Client: The target is the TRAM domain of tRNA-2-methylthio-N(6)-dimethylallyladenosine synthase from Cupriavidus taiwanensis. The site is a short, arginine-bearing helix with its neighbouring loops and strands.

The target sequence is: QGMVGTVQRILVEGPARKDPTELHGRTENNRVVNFALPGVPQAGRDRLVGQLVDVSITQAFPHSLRGEIVV

The starting binder, a 121-residue nanobody, is: QWQLVESGGGLVQAGGSLRLSCTASGFTVSSYDNAWYRQTAGNEREWVAFIFAIGLLIYAKSVKGRFTISRDNAKNTVYLQMNSLKPEDTAVYYCATEEPDLGSDTSIFYWGQGTPVTVSS

A model of the two together, with the target as the first chain:
Amino acid sequence: QGMVGTVQRILVEGPARKDPTELHGRTENNRVVNFALPGVPQAGRDRLVGQLVDVSITQAFPHSLRGEIVV
Amino acid sequence: QWQLVESGGGLVQAGGSLRLSCTASGFTVSSYDNAWYRQTAGNEREWVAFIFAIGLLIYAKSVKGRFTISRDNAKNTVYLQMNSLKPEDTAVYYCATEEPDLGSDTSIFYWGQGTPVTVSS
């Protein structure tokens, strides 16, 4: 189901598989969401693991979503 | 040279409020990630609240809903508003700024001198 244009609350799980400088997490309905944190080093990215963050979904793919963090 | 100076600590009764301030010199607070840590005797510093340069805020579970981190860019100052204080919040509070080295994906932390907070019951 398309979620592009929505804001989703995601539980951050860790580095994104394809790019370890990005993070991934999951929506409540278990969809994978990848997002970048430009300018944030590993320690800051590590601090987000286990946190809930809001992400605006910008793209949808067969097995994942991509978004931009909402601050 | 980068400096951080905390203020606003003191003695307060349980249920009370304090606002801590951290004024920076040598750099612009909004360009970097900033944090508050606290430390009790015999223990490691523990993270309390974090504000990313991009504006994202995160809090330790023990303070979420009671503490608020913010910054005032015109005054180059980071704040910690502490409400509904409990005796277990008694600690020395430290302001920290993280200077990233994105080439090595590491960072350097700069620390203030600390400001003591005592919460009496």

Consultant: Every contact and outcome here is computed from predicted structures, and none is confirmed by experiment. Numbering is sequential along each chain, with no antibody scheme. Each candidate is compared with the template, meaning the best binder so far.

Client: What does E98Y+D105F do? Binder E98 grazes target P41, A43 and G44, while binder D105 forms a salt bridge with target R45, rests against Q42 and hydrogen-bonds to its backbone.

Consultant: It underperforms by a wide margin in silico, with no reliable binding pose. Two CDR3 acids become bulky aromatics, so crowding or lost polar contacts could be responsible, but the two effects cannot be separated.

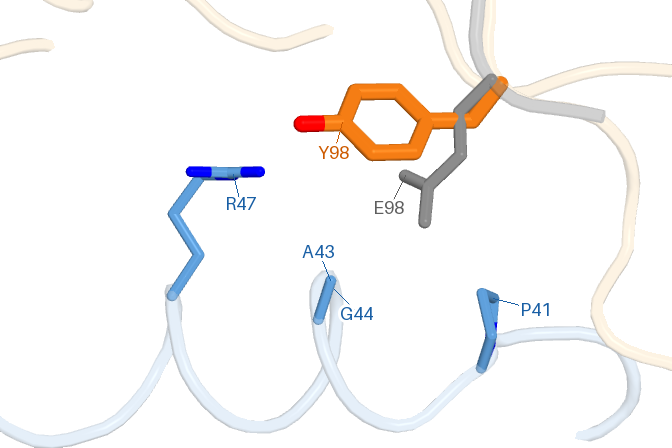
E98Y is laid onto the template's pose near target P41, A43, G44 and R47, with the old side chain gray, the new one orange and target residues blue. Each close-up shows one of several predicted models, with close polar atoms joined by dashes; the text goes by what most predictions agree on, which may be fewer bonds.

Client: What about I54L+E98F? Binder I54, in CDR2, lies against target V71, and E98 has the same light contacts.

Consultant: The pair is predicted to be deleterious, and the binder's placement becomes uncertain. Altered branching at 54 or a ring at 98 may fit poorly.

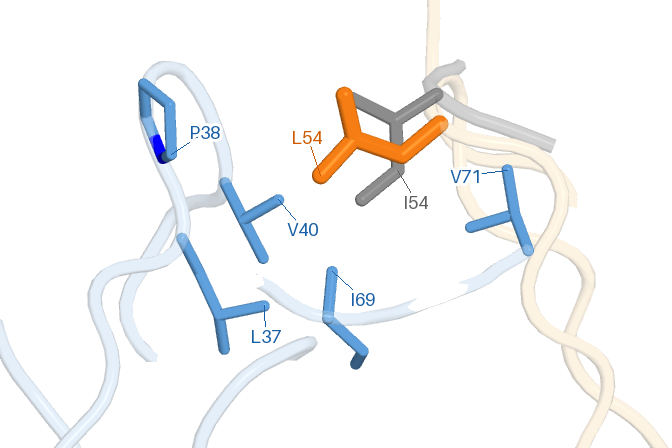
I54L is shown near target L37, V40, I69 and V71.

Client: And E98I alone, replacing the acid that skims target P41, A43 and G44?

Consultant: It is predicted to be neutral, so the template stays. Binder I98 and D33 now meet target P41, and binder F50 reaches A43 and G44. However, binder L56 loses target I69, and D105 no longer lies against Q42. The gains and losses may cancel.

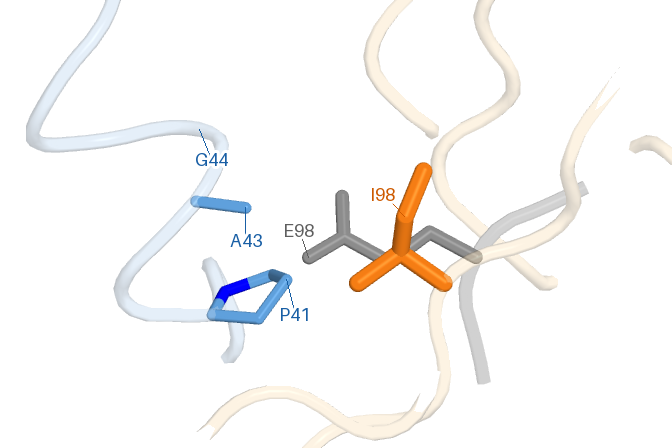
E98I is shown beside target P41, A43 and G44.

Client: Binder L102, in CDR3, rests on target G39. How does L102E fare?

Consultant: It underperforms in silico, leaving no dependable pose. Leucine can cover the backbone at a glycine, whereas glutamate probably pays to shed water there without gaining a charged partner.

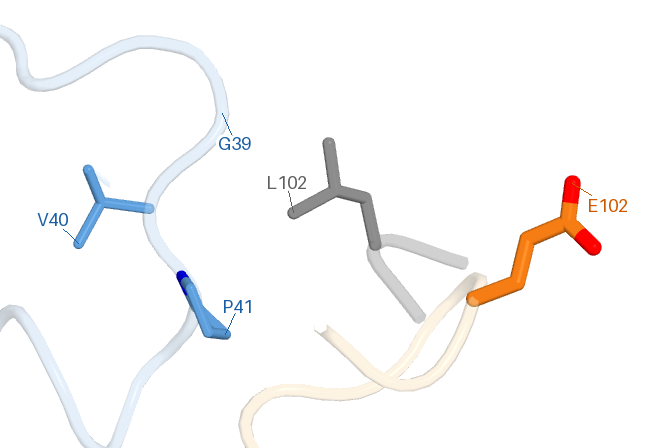
L102E is laid onto the template's pose near target G39, V40 and P41.

Client: What of I54H+D105H, which changes the residues touching target V71, Q42 and R45?

Consultant: This candidate is predicted to be strongly deleterious, and its pose is unresolved. Histidine may be too polar beside target V71, too bulky beside Q42, or both.

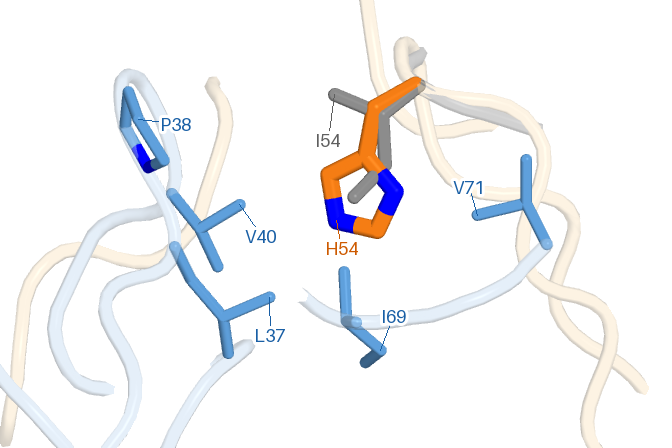
I54H is overlaid on the template's pose near target L37, V40, I69 and V71.

Client: Binder F52, in CDR2, sits against target V40, G44 and L48. What happens with F52L?

Consultant: It underperforms badly in silico and cannot be placed with confidence. Leucine is still hydrophobic, which suggests that this position needs the reach and flat face of a ring over the helix at target G44.

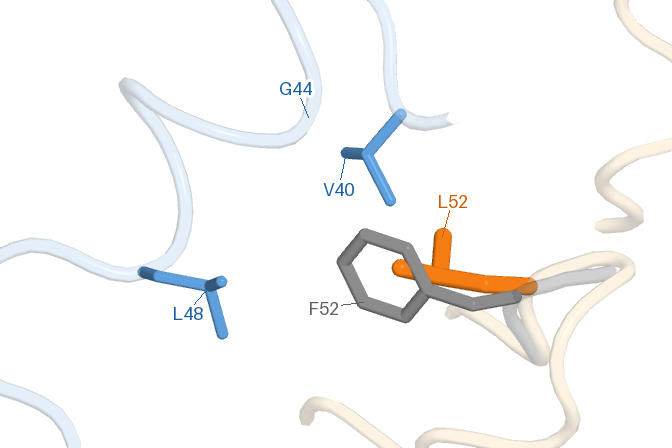
F52L is shown with target V40, G44 and L48.

Client: And L56V? That CDR2 leucine touches target L48, V53 and I69.

Consultant: The edit is predicted to be highly deleterious, with no trustworthy pose. Valine is shorter and branches nearer the backbone, so it probably cannot fill this hydrophobic patch between helix and strands.

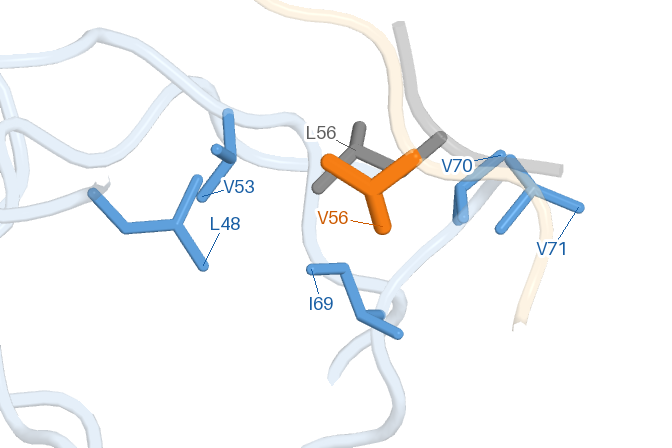
L56V is shown among target L48, V53, I69 and V71.

Client: Binder D33, in CDR1, only brushes target P41. What does D33N do?

Consultant: It outperforms the template in silico and is carried forward. N33 hydrogen-bonds to the backbone of target G39. The likely reason is that an amide can donate a hydrogen bond to a backbone carbonyl, which a charged aspartate of nearly the same size cannot.

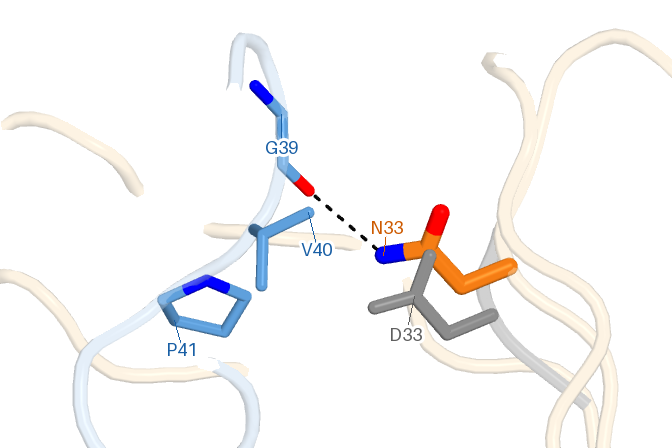
D33N is shown beside target G39, V40 and P41.

Client: In this template, binder F52 contacts target V40 and G44. How about F52Y?

Consultant: It is predicted to be beneficial and joins D33N in the template. Y52 lies against target V40, G44 and L48, and hydrogen-bonds to R47 and the G44 backbone. Binder E98 trades its contact with target P41 for a salt bridge to R47, binder Y37 loses its hydrogen bond to that arginine, and binder D105 reaches P41. Tyrosine seems to preserve the ring's fit while adding a useful polar tip.

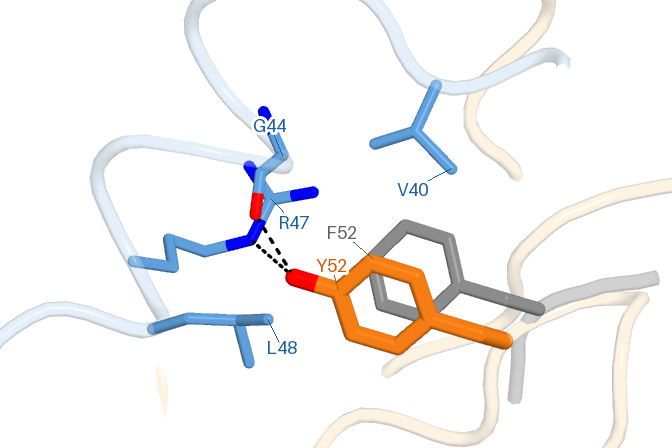
F52Y is shown with target V40, G44, R47 and L48.

Client: Binder F109, in CDR3, makes only glancing contact with target R47. What about F109E?

Consultant: It underperforms severely in silico. E109 finds no lasting partner, and binder Y52 loses its contacts with target G44 and L48, although binder N33, E98 and P100 gain contacts at G39 and P41. The phenylalanine may support the CDR3 shape that seats the binder on the helix.

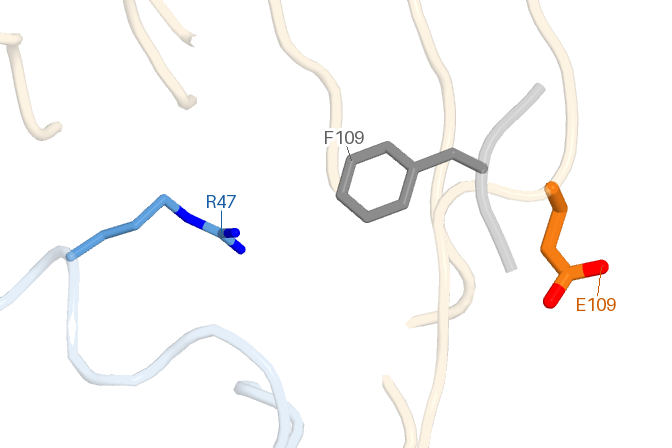
F109E is shown near target R47.

Client: What does L102E+F109I give? Here binder L102 covers target G39 and P41, while F109 grazes R47.

Consultant: The combination is predicted to be very deleterious, and no clear pose emerges. L102E is unfavorable alone on an earlier template, so it plausibly contributes. The share of F109I is unknown.

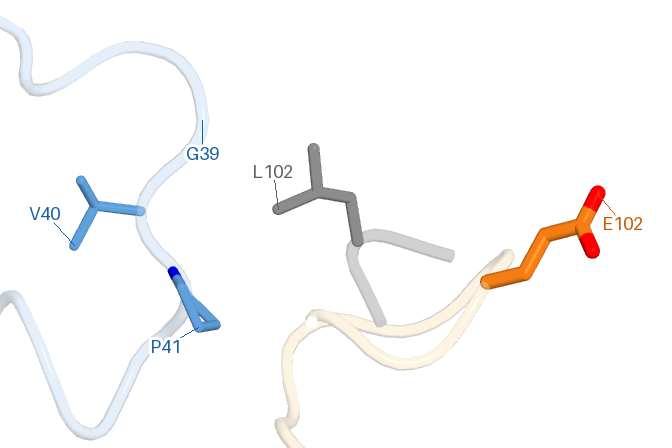
L102E is superimposed on the template's pose beside target G39, V40 and P41.

Client: And I54D+E98K? Binder I54 touches target V71, and E98 pairs with target R47.

Consultant: It greatly underperforms in silico, without a credible pose. One edit puts a charge against a hydrophobic residue, and the other puts a positive charge near an arginine. Either could be costly.

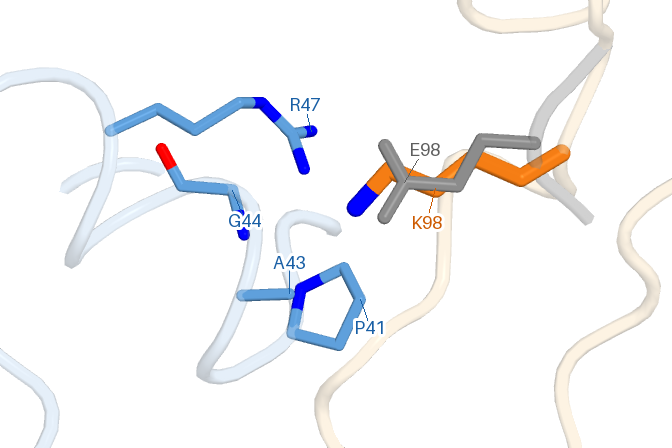
E98K is laid onto the template's pose near target P41, A43, G44 and R47.

Client: Consider Y52R+Y59Q. Binder Y52 engages target V40, G44, R47 and L48, and the backbone of binder Y59 hydrogen-bonds to target Q51.

Consultant: That is predicted to be strongly deleterious, with the pose left in doubt. Arginine removes the ring and may repel target R47. A backbone bond could in principle survive Y59Q, but that edit's effect is not isolated.

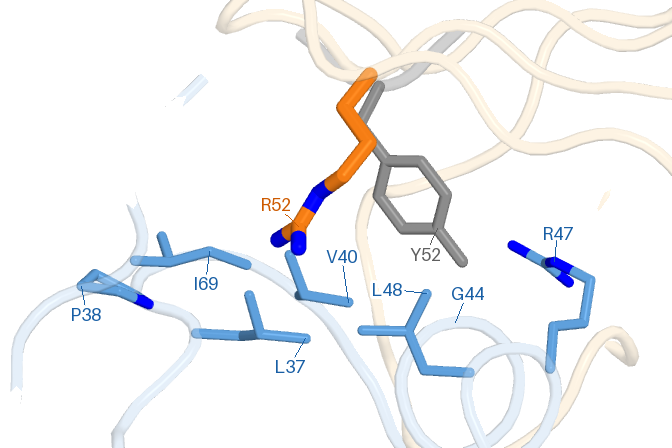
Y52R is overlaid on the template's pose near target V40, G44, R47 and L48.

Client: Binder T106, in CDR3, hardly reaches target P41. How does T106D do?

Consultant: It underperforms heavily in silico. D106 has no stable target contact. Binder Y52 loses target L48 and its bond to G44, and binder I58 loses Q51, while binder N33, E98 and P100 gain contacts at G39 and P41. The resemblance to F109E suggests an indirect effect, with an altered CDR3 shifting CDR2 on the helix.

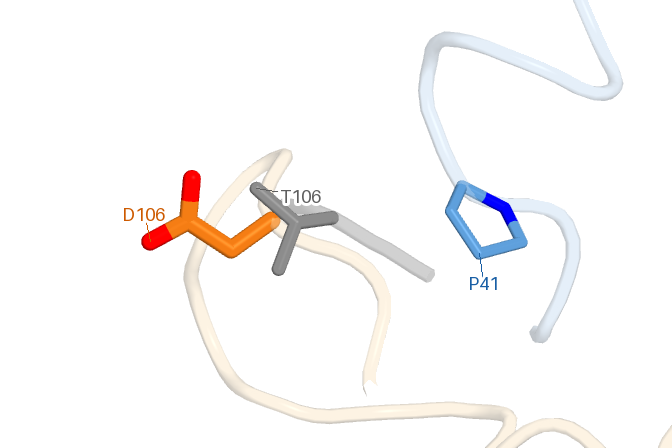
T106D is shown near target P41.

Client: What about Y52N alone, replacing the tyrosine that meets target V40, G44, R47 and L48?

Consultant: It is predicted to be severely deleterious, and the binder has no settled placement. Asparagine can hydrogen-bond but is small. Together with the leucine variant, this points to a need for the aromatic ring.

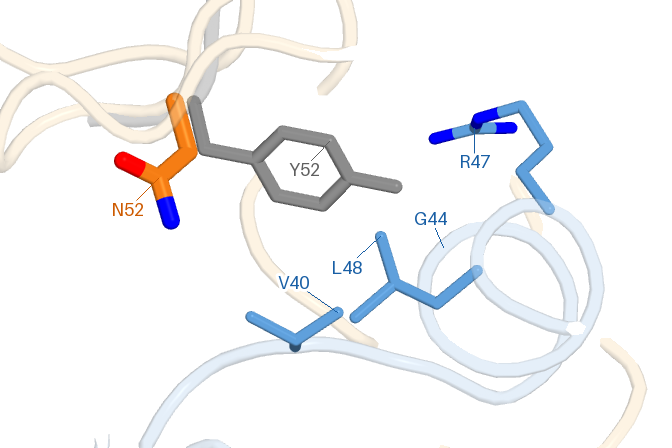
Y52N is laid onto the template's pose beside target V40, G44, R47 and L48.

Client: And D105N? Binder D105 currently touches target P41 and Q42, bonds to the Q42 backbone and pairs with R45.

Consultant: It is predicted to be neutral and is not kept. N105 only skims target Q42 and A43. Binder Y52 loses its contacts with target G44 and its bond to R47, while binder E98 regains P41. The charge at 105 appears dispensable, though the contacts do not explain why these losses cost so little.

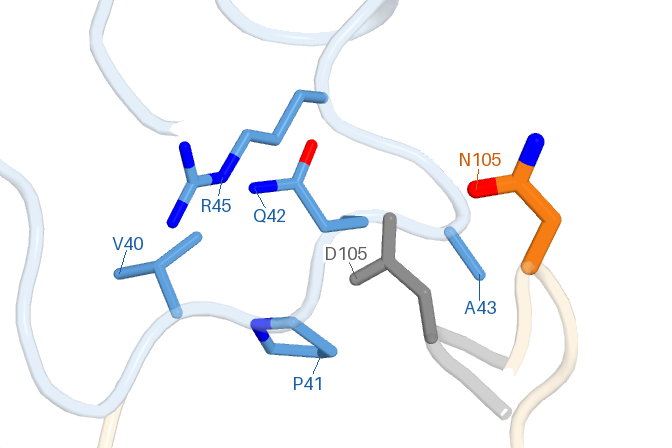
D105N is shown with target P41, Q42, A43 and R45.

Client: What does F50E+G103E do? Binder F50, in CDR2, leans on target R47, and G103, in CDR3, has no consistent target contact.

Consultant: The pair outperforms the template in silico, and both edits are kept. E50 still lies along target R47 and adds a salt bridge to it, while E103 makes no steady contact. Binder Y52 gives up its bond to R47, and binder E98 gains target P41. The new charge pair is a plausible cause, but neither edit is assessed alone.

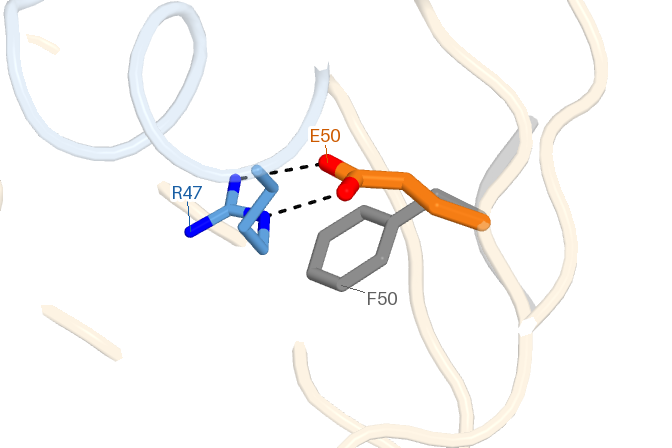
F50E is shown beside target R47.

Client: How about D105Q? In this template, binder D105 rests on target Q42, bonds to its backbone and pairs with R45.

Consultant: It underperforms sharply in silico. Q105 hydrogen-bonds to target R45 but loses Q42. Since asparagine is tolerated on the previous template, the extra length is a likelier problem than the missing charge.

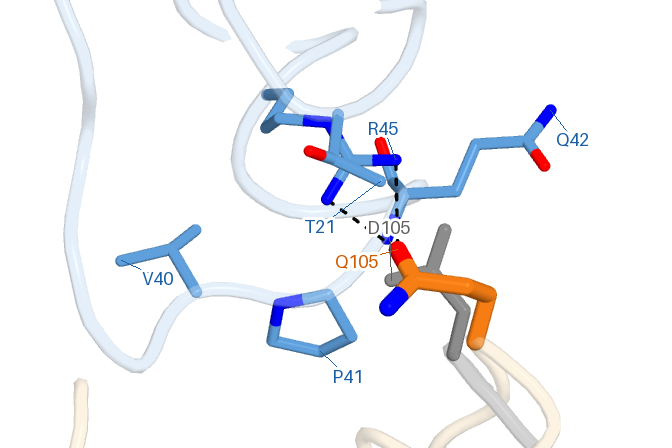
D105Q is shown with target P41, Q42 and R45.

Client: Which design ranks highest overall?

Consultant: The one carrying D33N+F50E+F52Y+G103E, which far outperforms the start in silico.

Its sequence is: QWQLVESGGGLVQAGGSLRLSCTASGFTVSSYNNAWYRQTAGNEREWVAEIYAIGLLIYAKSVKGRFTISRDNAKNTVYLQMNSLKPEDTAVYYCATEEPDLESDTSIFYWGQGTPVTVSS

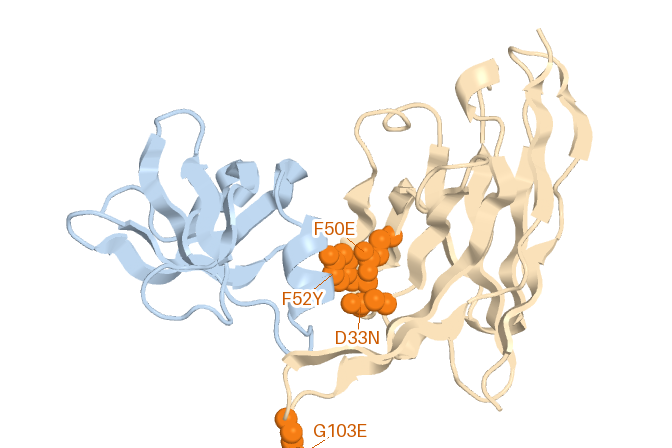
The whole final complex is shown with the target pale blue, the binder pale orange and the side chains that differ from the start as orange spheres.

Client: So what does this target want from a binder?

Consultant: The predictions favor a hydrophobic CDR2 core with polar partners around it. Binder position 52 does best with an aromatic ring, preferably tyrosine, over target V40, G44 and L48. Position 56 suits leucine, reaching target L48, V53 and I69. Binder I54 and I58 extend that surface, and the Y59 backbone bonds to target Q51.

Around this core, the confidently modelled interface pairs target R47 with binder E50 and E98, flanked by binder W47 and F109. Along the target's G39 to P41 loop, the predictions favor an amide at binder 33 and leucine at 102, with P100 alongside. Near target Q42 and R45, they favor a short aspartate or asparagine at 105.

They disfavor losing the ring at 52, shortening 56, lengthening 105, and placing acids at 102, 106 or 109. Even on this arginine-bearing site, added negative charge is no general remedy, and binder residues that scarcely meet the target can matter greatly to predicted binding.